# Shaping a minibinder against a bacterial nucleotidyltransferase domain

The starting design was a three-helix minibinder of 71 residues, modelled against a bacterial nucleotidyltransferase domain-containing protein. Its first and third helices lay along a target helix and the loop that follows it. All structures and binding effects here were computed, not measured.

Target: MKYGLKDSVIESIVNVFSKHPKIERVLIYGSRAKGNYKNGSDIDLTLIGQNINMKDLNKLYLDLDELYLPYSFDISIYEKIKNIDLVDHINRIGIIIYAKSN

Starting design: DYDLPLRLARRFFFRRYLRENPDEDLSADEVKAYIEEAYGPEIEALAEELYRRFGGNEDEILEYYYHILRQ

Folding the sequences together gives this model.
Amino acid sequence: MKYGLKDSVIESIVNVFSKHPKIERVLIYGSRAKGNYKNGSDIDLTLIGQNINMKDLNKLYLDLDELYLPYSFDISIYEKIKNIDLVDHINRIGIIIYAKSN
Amino acid sequence: DYDLPLRLARRFFFRRYLRENPDEDLSADEVKAYIEEAYGPEIEALAEELYRRFGGNEDEILEYYYHILRQ
């Protein structure tokens, strides 16, 4: 179990990421990366990749929702984040949970 | 395509149920069955609204769902 998530849950999520070719890396941040999460805590993710747009993000949300996991995802596109405090937070505590194979 | 609005409507009530019951002990399949029984008409109504509003345009439905409705 990592980040308050069963290994099977992490594997399911990572399998979904692998089906989205524009995604090169996914980082987890927020309470689950810090270790101060609660049962109802969001899964805070940010996507790193090439030309990821809102349509790509919405399709990713749909694919994750089809897993019917008891978690809520909050997903951003790293290069499009305007809030510098959020970028600094991700850079300090973000953990890579998925990296595309070469 | 009416299938996408219906799938999202089911997910909407599934997510709301879990948010209101954070210590839920039931399996995903048990919650799905409960949602269908308890909220069947509401699921259909939401799916029809999503379809009617956007004319089945998948990108528009997803944009509305993920950035307006699911909050």

From the binder's first helix, Arg7 and Arg11 formed salt bridges with target Glu66 and Asp65, respectively. Binder Phe14 and Lys32 met Tyr68 in the target's loop, while the third helix ran past target Lys55, Asn58, Tyr61 and Leu62. Each variant was made from the best design so far, the baseline, and compared with it.

## The target's loop and neighboring helix

The first mutation changed binder lysine 32 to glutamate, in the second helix, where the lysine rested against target Tyr68. It was strongly disfavored by the calculation. No reliable pose emerged, but a negative charge may have been unwelcome near a target stretch already carrying Asp63, Asp65 and Glu66.

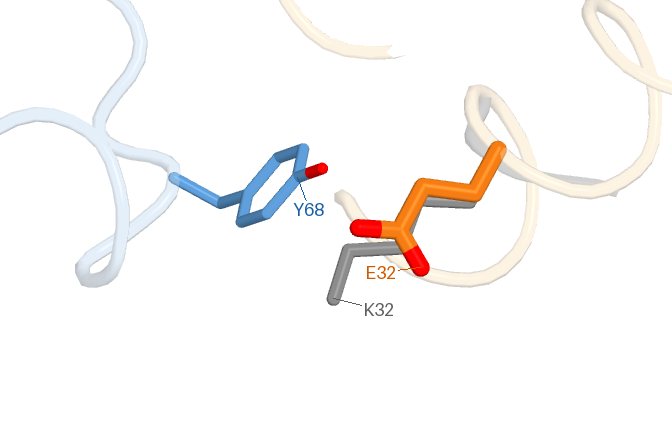
Binder lysine 32 to glutamate beside target Tyr68, overlaid on the earlier pose, with the old side chain gray, the new one orange and the target blue. Dashes in these pictures mark polar contacts in a single prediction; the text counts only contacts that most of the models share.

The next variant combined binder arginine 10 to glutamate with tyrosine 66 to glutamine. Arg10, in the first helix, only grazed target Tyr68; Tyr66, in the third, lay against target Tyr61, Leu62 and Asp65 and hydrogen-bonded to them. The pair was predicted to be damaging. The binder could not be placed with confidence, and either the charge reversal or the loss of nonpolar surface might have been responsible.

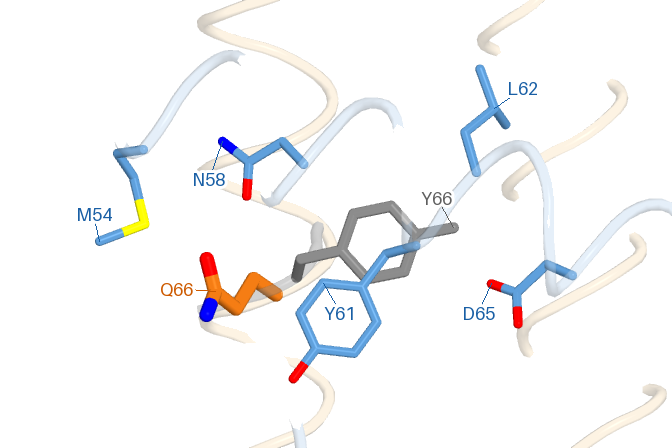
Binder tyrosine 66 to glutamine, overlaid on the earlier pose, with target Tyr61, Leu62 and Asp65.

Binder glutamate 24 to proline altered a loop residue that had no lasting contact with the target. The modelled interface improved, and the mutation entered the baseline. Proline made no steady contact either, and binder Arg70 lost its hydrogen bond to the backbone of target Phe73. The contacts did not explain the gain; perhaps proline's ring stiffened the loop.

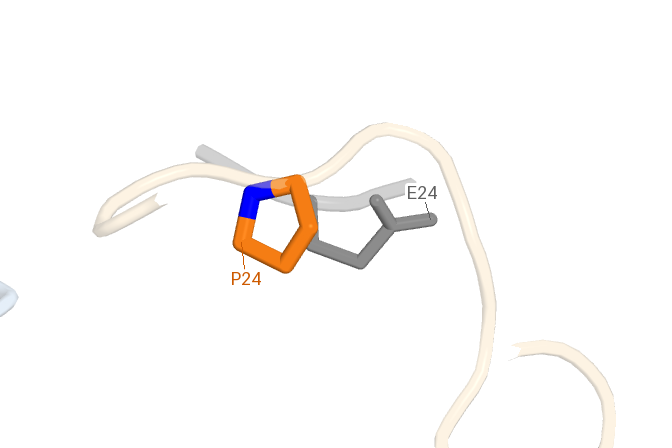
Binder glutamate 24 to proline, with no target residue near enough to draw.

In the first helix, binder phenylalanine 14 to histidine replaced a ring that leaned on target Tyr68. The calculation disfavored it. Histidine kept that contact and hydrogen-bonded to the backbone of target Leu69, but binder Arg11 left target Tyr68, and binder Arg15 lost a hydrogen bond to target Ser72. A less polar ring probably suited this spot better.

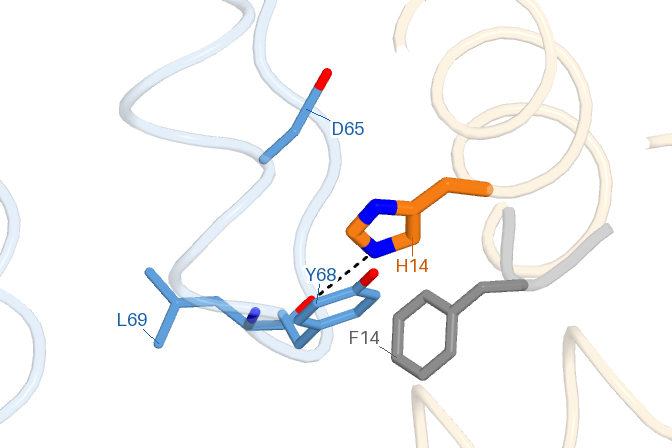
Binder phenylalanine 14 to histidine, with target Asp65, Tyr68 and Leu69.

## Around target Leu62 and Asp65

Binder leucine 62 to valine shortened a third-helix side chain that touched the target's own Leu62. The modelled interface deteriorated. Valine still reached that leucine and also met target Asn58, while binder Arg11 slipped off target Tyr68. Valine's branching close to the backbone may have fitted this part of the helix less well.

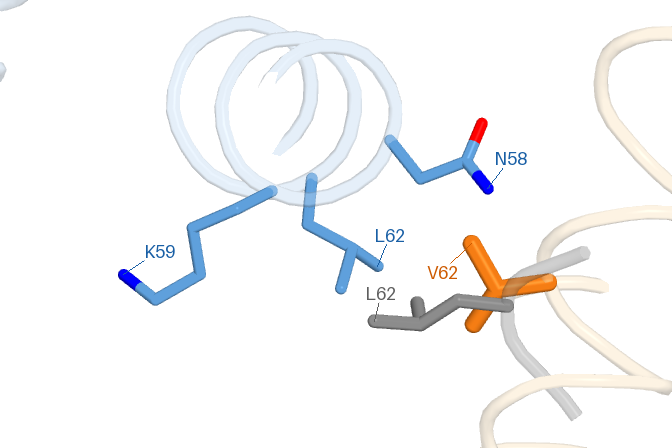
Binder leucine 62 to valine, with target Asn58, Lys59 and Leu62.

Another variant paired binder arginine 11 to tryptophan with leucine 62 to tyrosine. The arginine had lain against target Asp65 and Tyr68, the leucine against target Leu62. This was predicted to be severely damaging, and no dependable pose was found. Large rings may have crowded the interface, though their effects could not be separated.

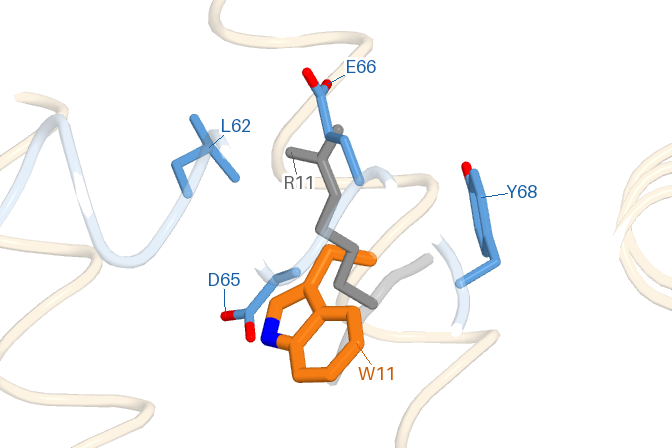
Binder arginine 11 to tryptophan, with target Leu62, Asp65, Glu66 and Tyr68.

Binder arginine 11 to alanine then came alone, removing most of the side chain that met target Asp65 and Tyr68. It was favored by the calculation and carried forward. Alanine still touched Asp65, as binder Phe14 now did, and binder Arg7 gained contact with target Leu62 and a salt bridge to target Asp63. Binder Leu4 and Leu62 both released target Leu62, and binder Glu63 lost its hydrogen bond to target Asn58. The small residue plausibly gave its neighbors room to settle differently.

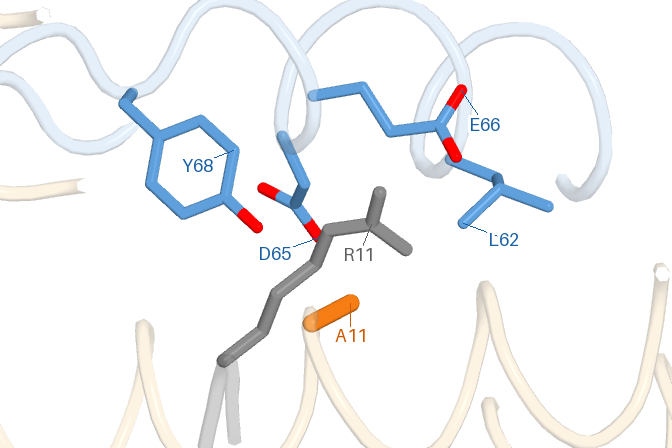
Binder arginine 11 to alanine, with target Leu62, Asp65, Glu66 and Tyr68.

## The target's tyrosines and the binder's loop

Next came binder arginine 10 to glutamate together with arginine 70 to glutamate. Arg10 brushed target Tyr68, and Arg70, near the end of the third helix, lay on target Tyr61. The modelled interface deteriorated sharply. Glu10 remained marginal, Glu70 held no stable contact, and binder Arg7 lost its bridge to target Asp63. Repulsion from the acidic target surface was a likely cause, although neither mutation was isolated.

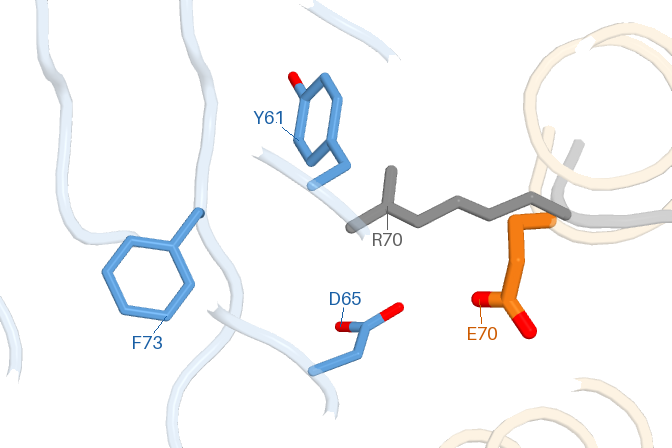
Binder arginine 70 to glutamate, with target Tyr61, Asp65 and Phe73.

Binder lysine 32 to glutamate returned on the current baseline, where the lysine still met target Tyr68. It was predicted to be damaging. This time glutamate could be seen against Tyr68, which suggested that the trouble lay in its charge more than in lost contact.

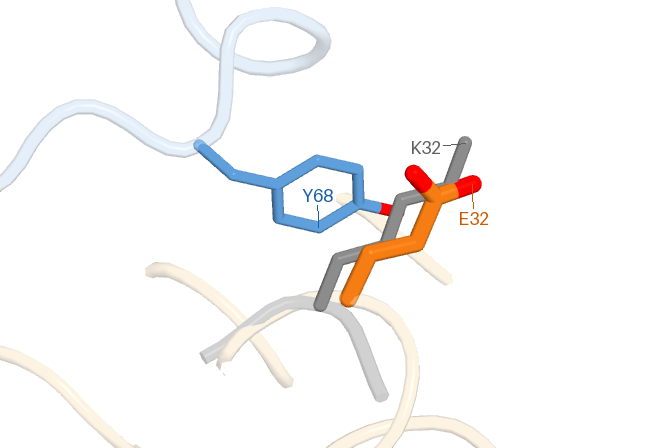
Binder lysine 32 to glutamate, next to target Tyr68.

Binder leucine 26 to alanine trimmed a loop residue with no persistent target partner. The mutation was predicted to be tolerated, with essentially no change, and was not kept. Alanine also stayed clear of the target, so this side chain probably mattered little to the interface.

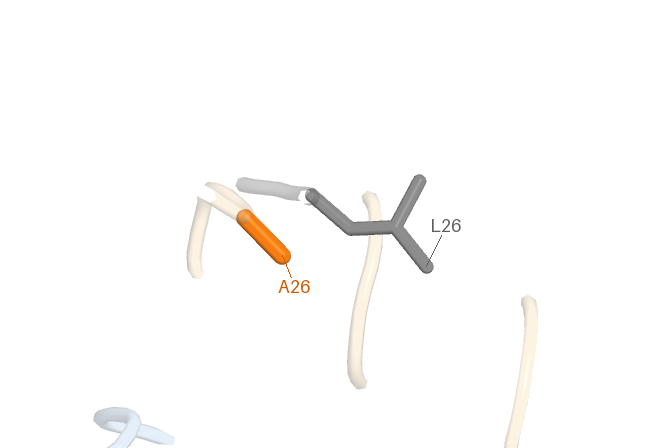
Binder leucine 26 to alanine, with no target residue within drawing range.

## Along the face of the target helix

One variant joined binder leucine 8 to isoleucine with tyrosine 66 to valine. Leu8, in the first helix, touched target Leu62; Tyr66 now sat against target Asn58 and Tyr61 and hydrogen-bonded to the backbone of target Leu62. The pair was predicted to be advantageous, and both joined the baseline. The new residues kept the same packing partners, without the hydrogen bond. Binder Leu62 regained target Leu62, while binder Glu58 lost a salt bridge to target Lys59. Compact nonpolar side chains may have fitted more snugly, but neither could be credited alone.

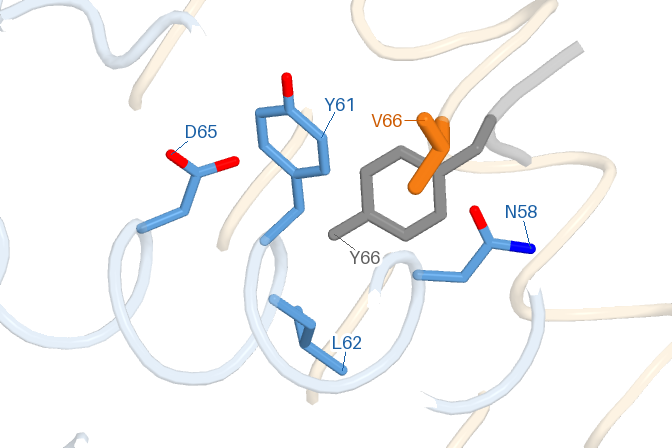
Binder tyrosine 66 to valine, with target Asn58, Tyr61, Leu62 and Asp65.

Binder arginine 7 to lysine came with histidine 67 to asparagine. Arg7 lay across target Leu62 and Glu66 and formed salt bridges with target Asp63 and Glu66; His67, in the third helix, skimmed target Met54 and Asn58. The calculation disfavored the variant. Lys7 retained only packing against Glu66, and Asn67 had no steady partner. Lysine's compact charged tip possibly could not span the acids as arginine's broad one did, though the second mutation may have contributed.

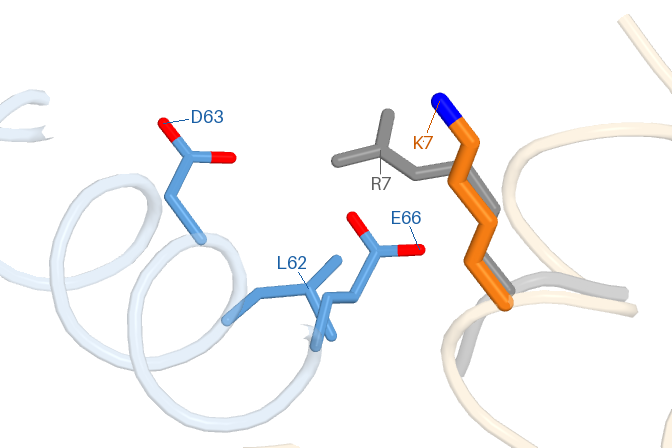
Binder arginine 7 to lysine, with target Leu62, Asp63 and Glu66.

Binder arginine 7 to asparagine changed that same partner of target Leu62, Asp63 and Glu66 by itself. The modelled interface deteriorated greatly. Asparagine touched only Glu66, with no salt bridges, and binder Pro24 lost a contact it had by then acquired with target Pro70. Both reach and positive charge appeared to matter here.

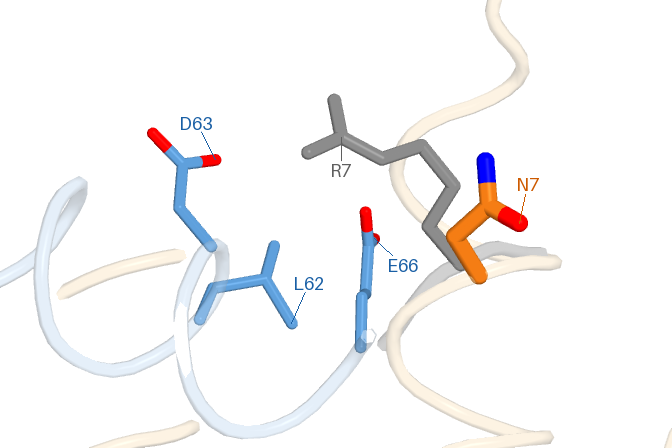
Binder arginine 7 to asparagine, with target Leu62, Asp63 and Glu66.

## The binder's third helix

Binder arginine 70 to lysine altered a residue that rested on target Tyr61 and formed a salt bridge with target Asp65. It was disfavored by the calculation. Lysine stayed on the ring but lost the bridge, suggesting that arginine's length and shape counted as well as its charge.

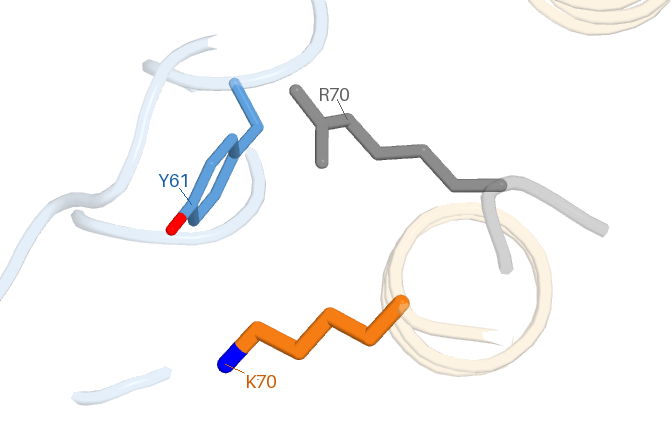
Binder arginine 70 to lysine beside target Tyr61, with the old binder overlaid on the new pose.

Binder glutamate 60 to alanine removed a charge that made no regular contact with the target. The modelled interface was about as good as before, and the baseline stood. Alanine found no partner either, as might be expected outside the contact surface.

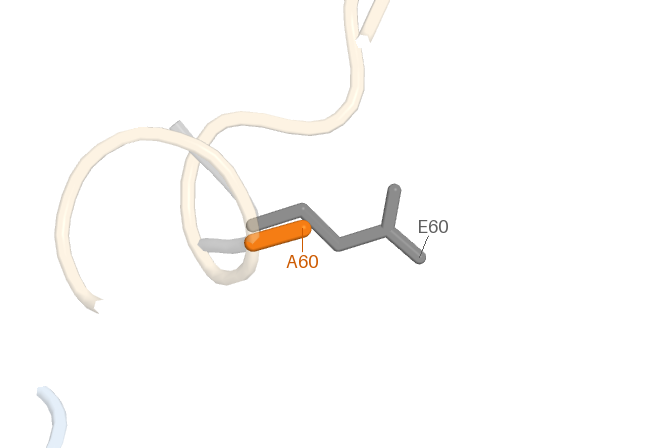
Binder glutamate 60 to alanine, with no target residue close enough to show.

Binder glutamate 63 to arginine reversed a charge that only just reached target Asn58. It was predicted to be tolerated, without a gain, and was not adopted. Arginine's contact was equally faint, and binder Asp59 lost its salt bridge to target Lys55, hinting that this bridge was dispensable.

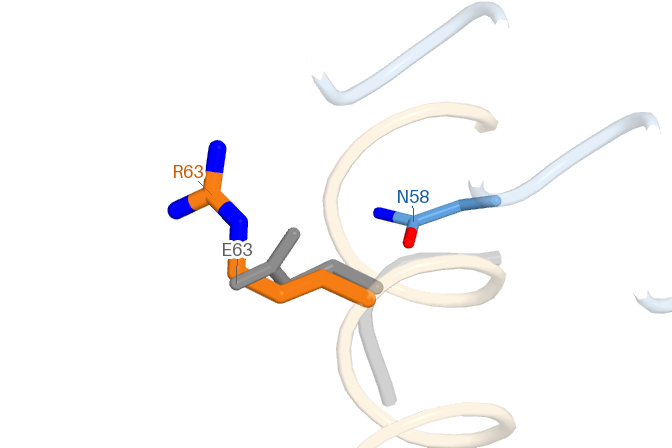
Binder glutamate 63 to arginine, with target Asn58.

## The whole interface

The best design carried leucine 8 to isoleucine, arginine 11 to alanine, glutamate 24 to proline and tyrosine 66 to valine. The calculation favored it far above the start, and its interface was predicted with confidence.

Final design: DYDLPLRIARAFFFRRYLRENPDPDLSADEVKAYIEEAYGPEIEALAEELYRRFGGNEDEILEYYVHILRQ

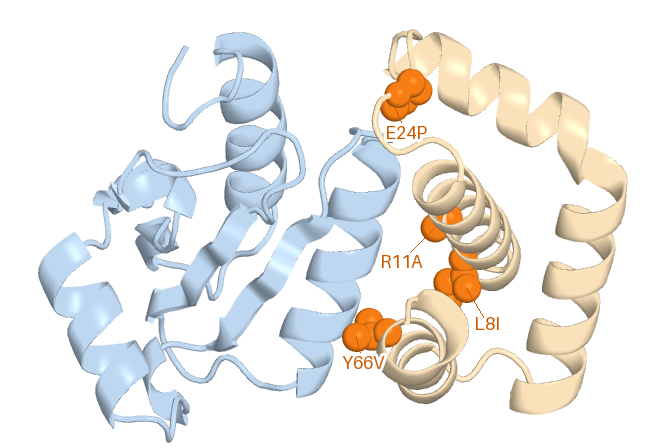
The final complex, with the target pale blue, the binder pale orange and side chains that differ from the start as orange spheres.

The predictions favored a nonpolar center flanked by positive charge. Binder Ile8, Leu62 and Val66 covered the target helix around Tyr61 and Leu62. Arginine was preferred at binder position 7, facing target Asp63 and Glu66, and at position 70, facing target Tyr61 and Asp65. Binder Arg15 and Tyr65 also engaged that aspartate, though neither was varied. Target Tyr68 was best served by binder Phe14 and Lys32, while binder Leu18 and Pro24 met target Pro70.

The calculations also favored a small side chain at binder position 11 and proline in the loop at 24. They argued against glutamate at binder position 32, histidine at 14 and valine at 62. Paired mutations further cautioned against large rings at binder positions 11 and 62 together, and against trading arginines for acids opposite this already acidic surface.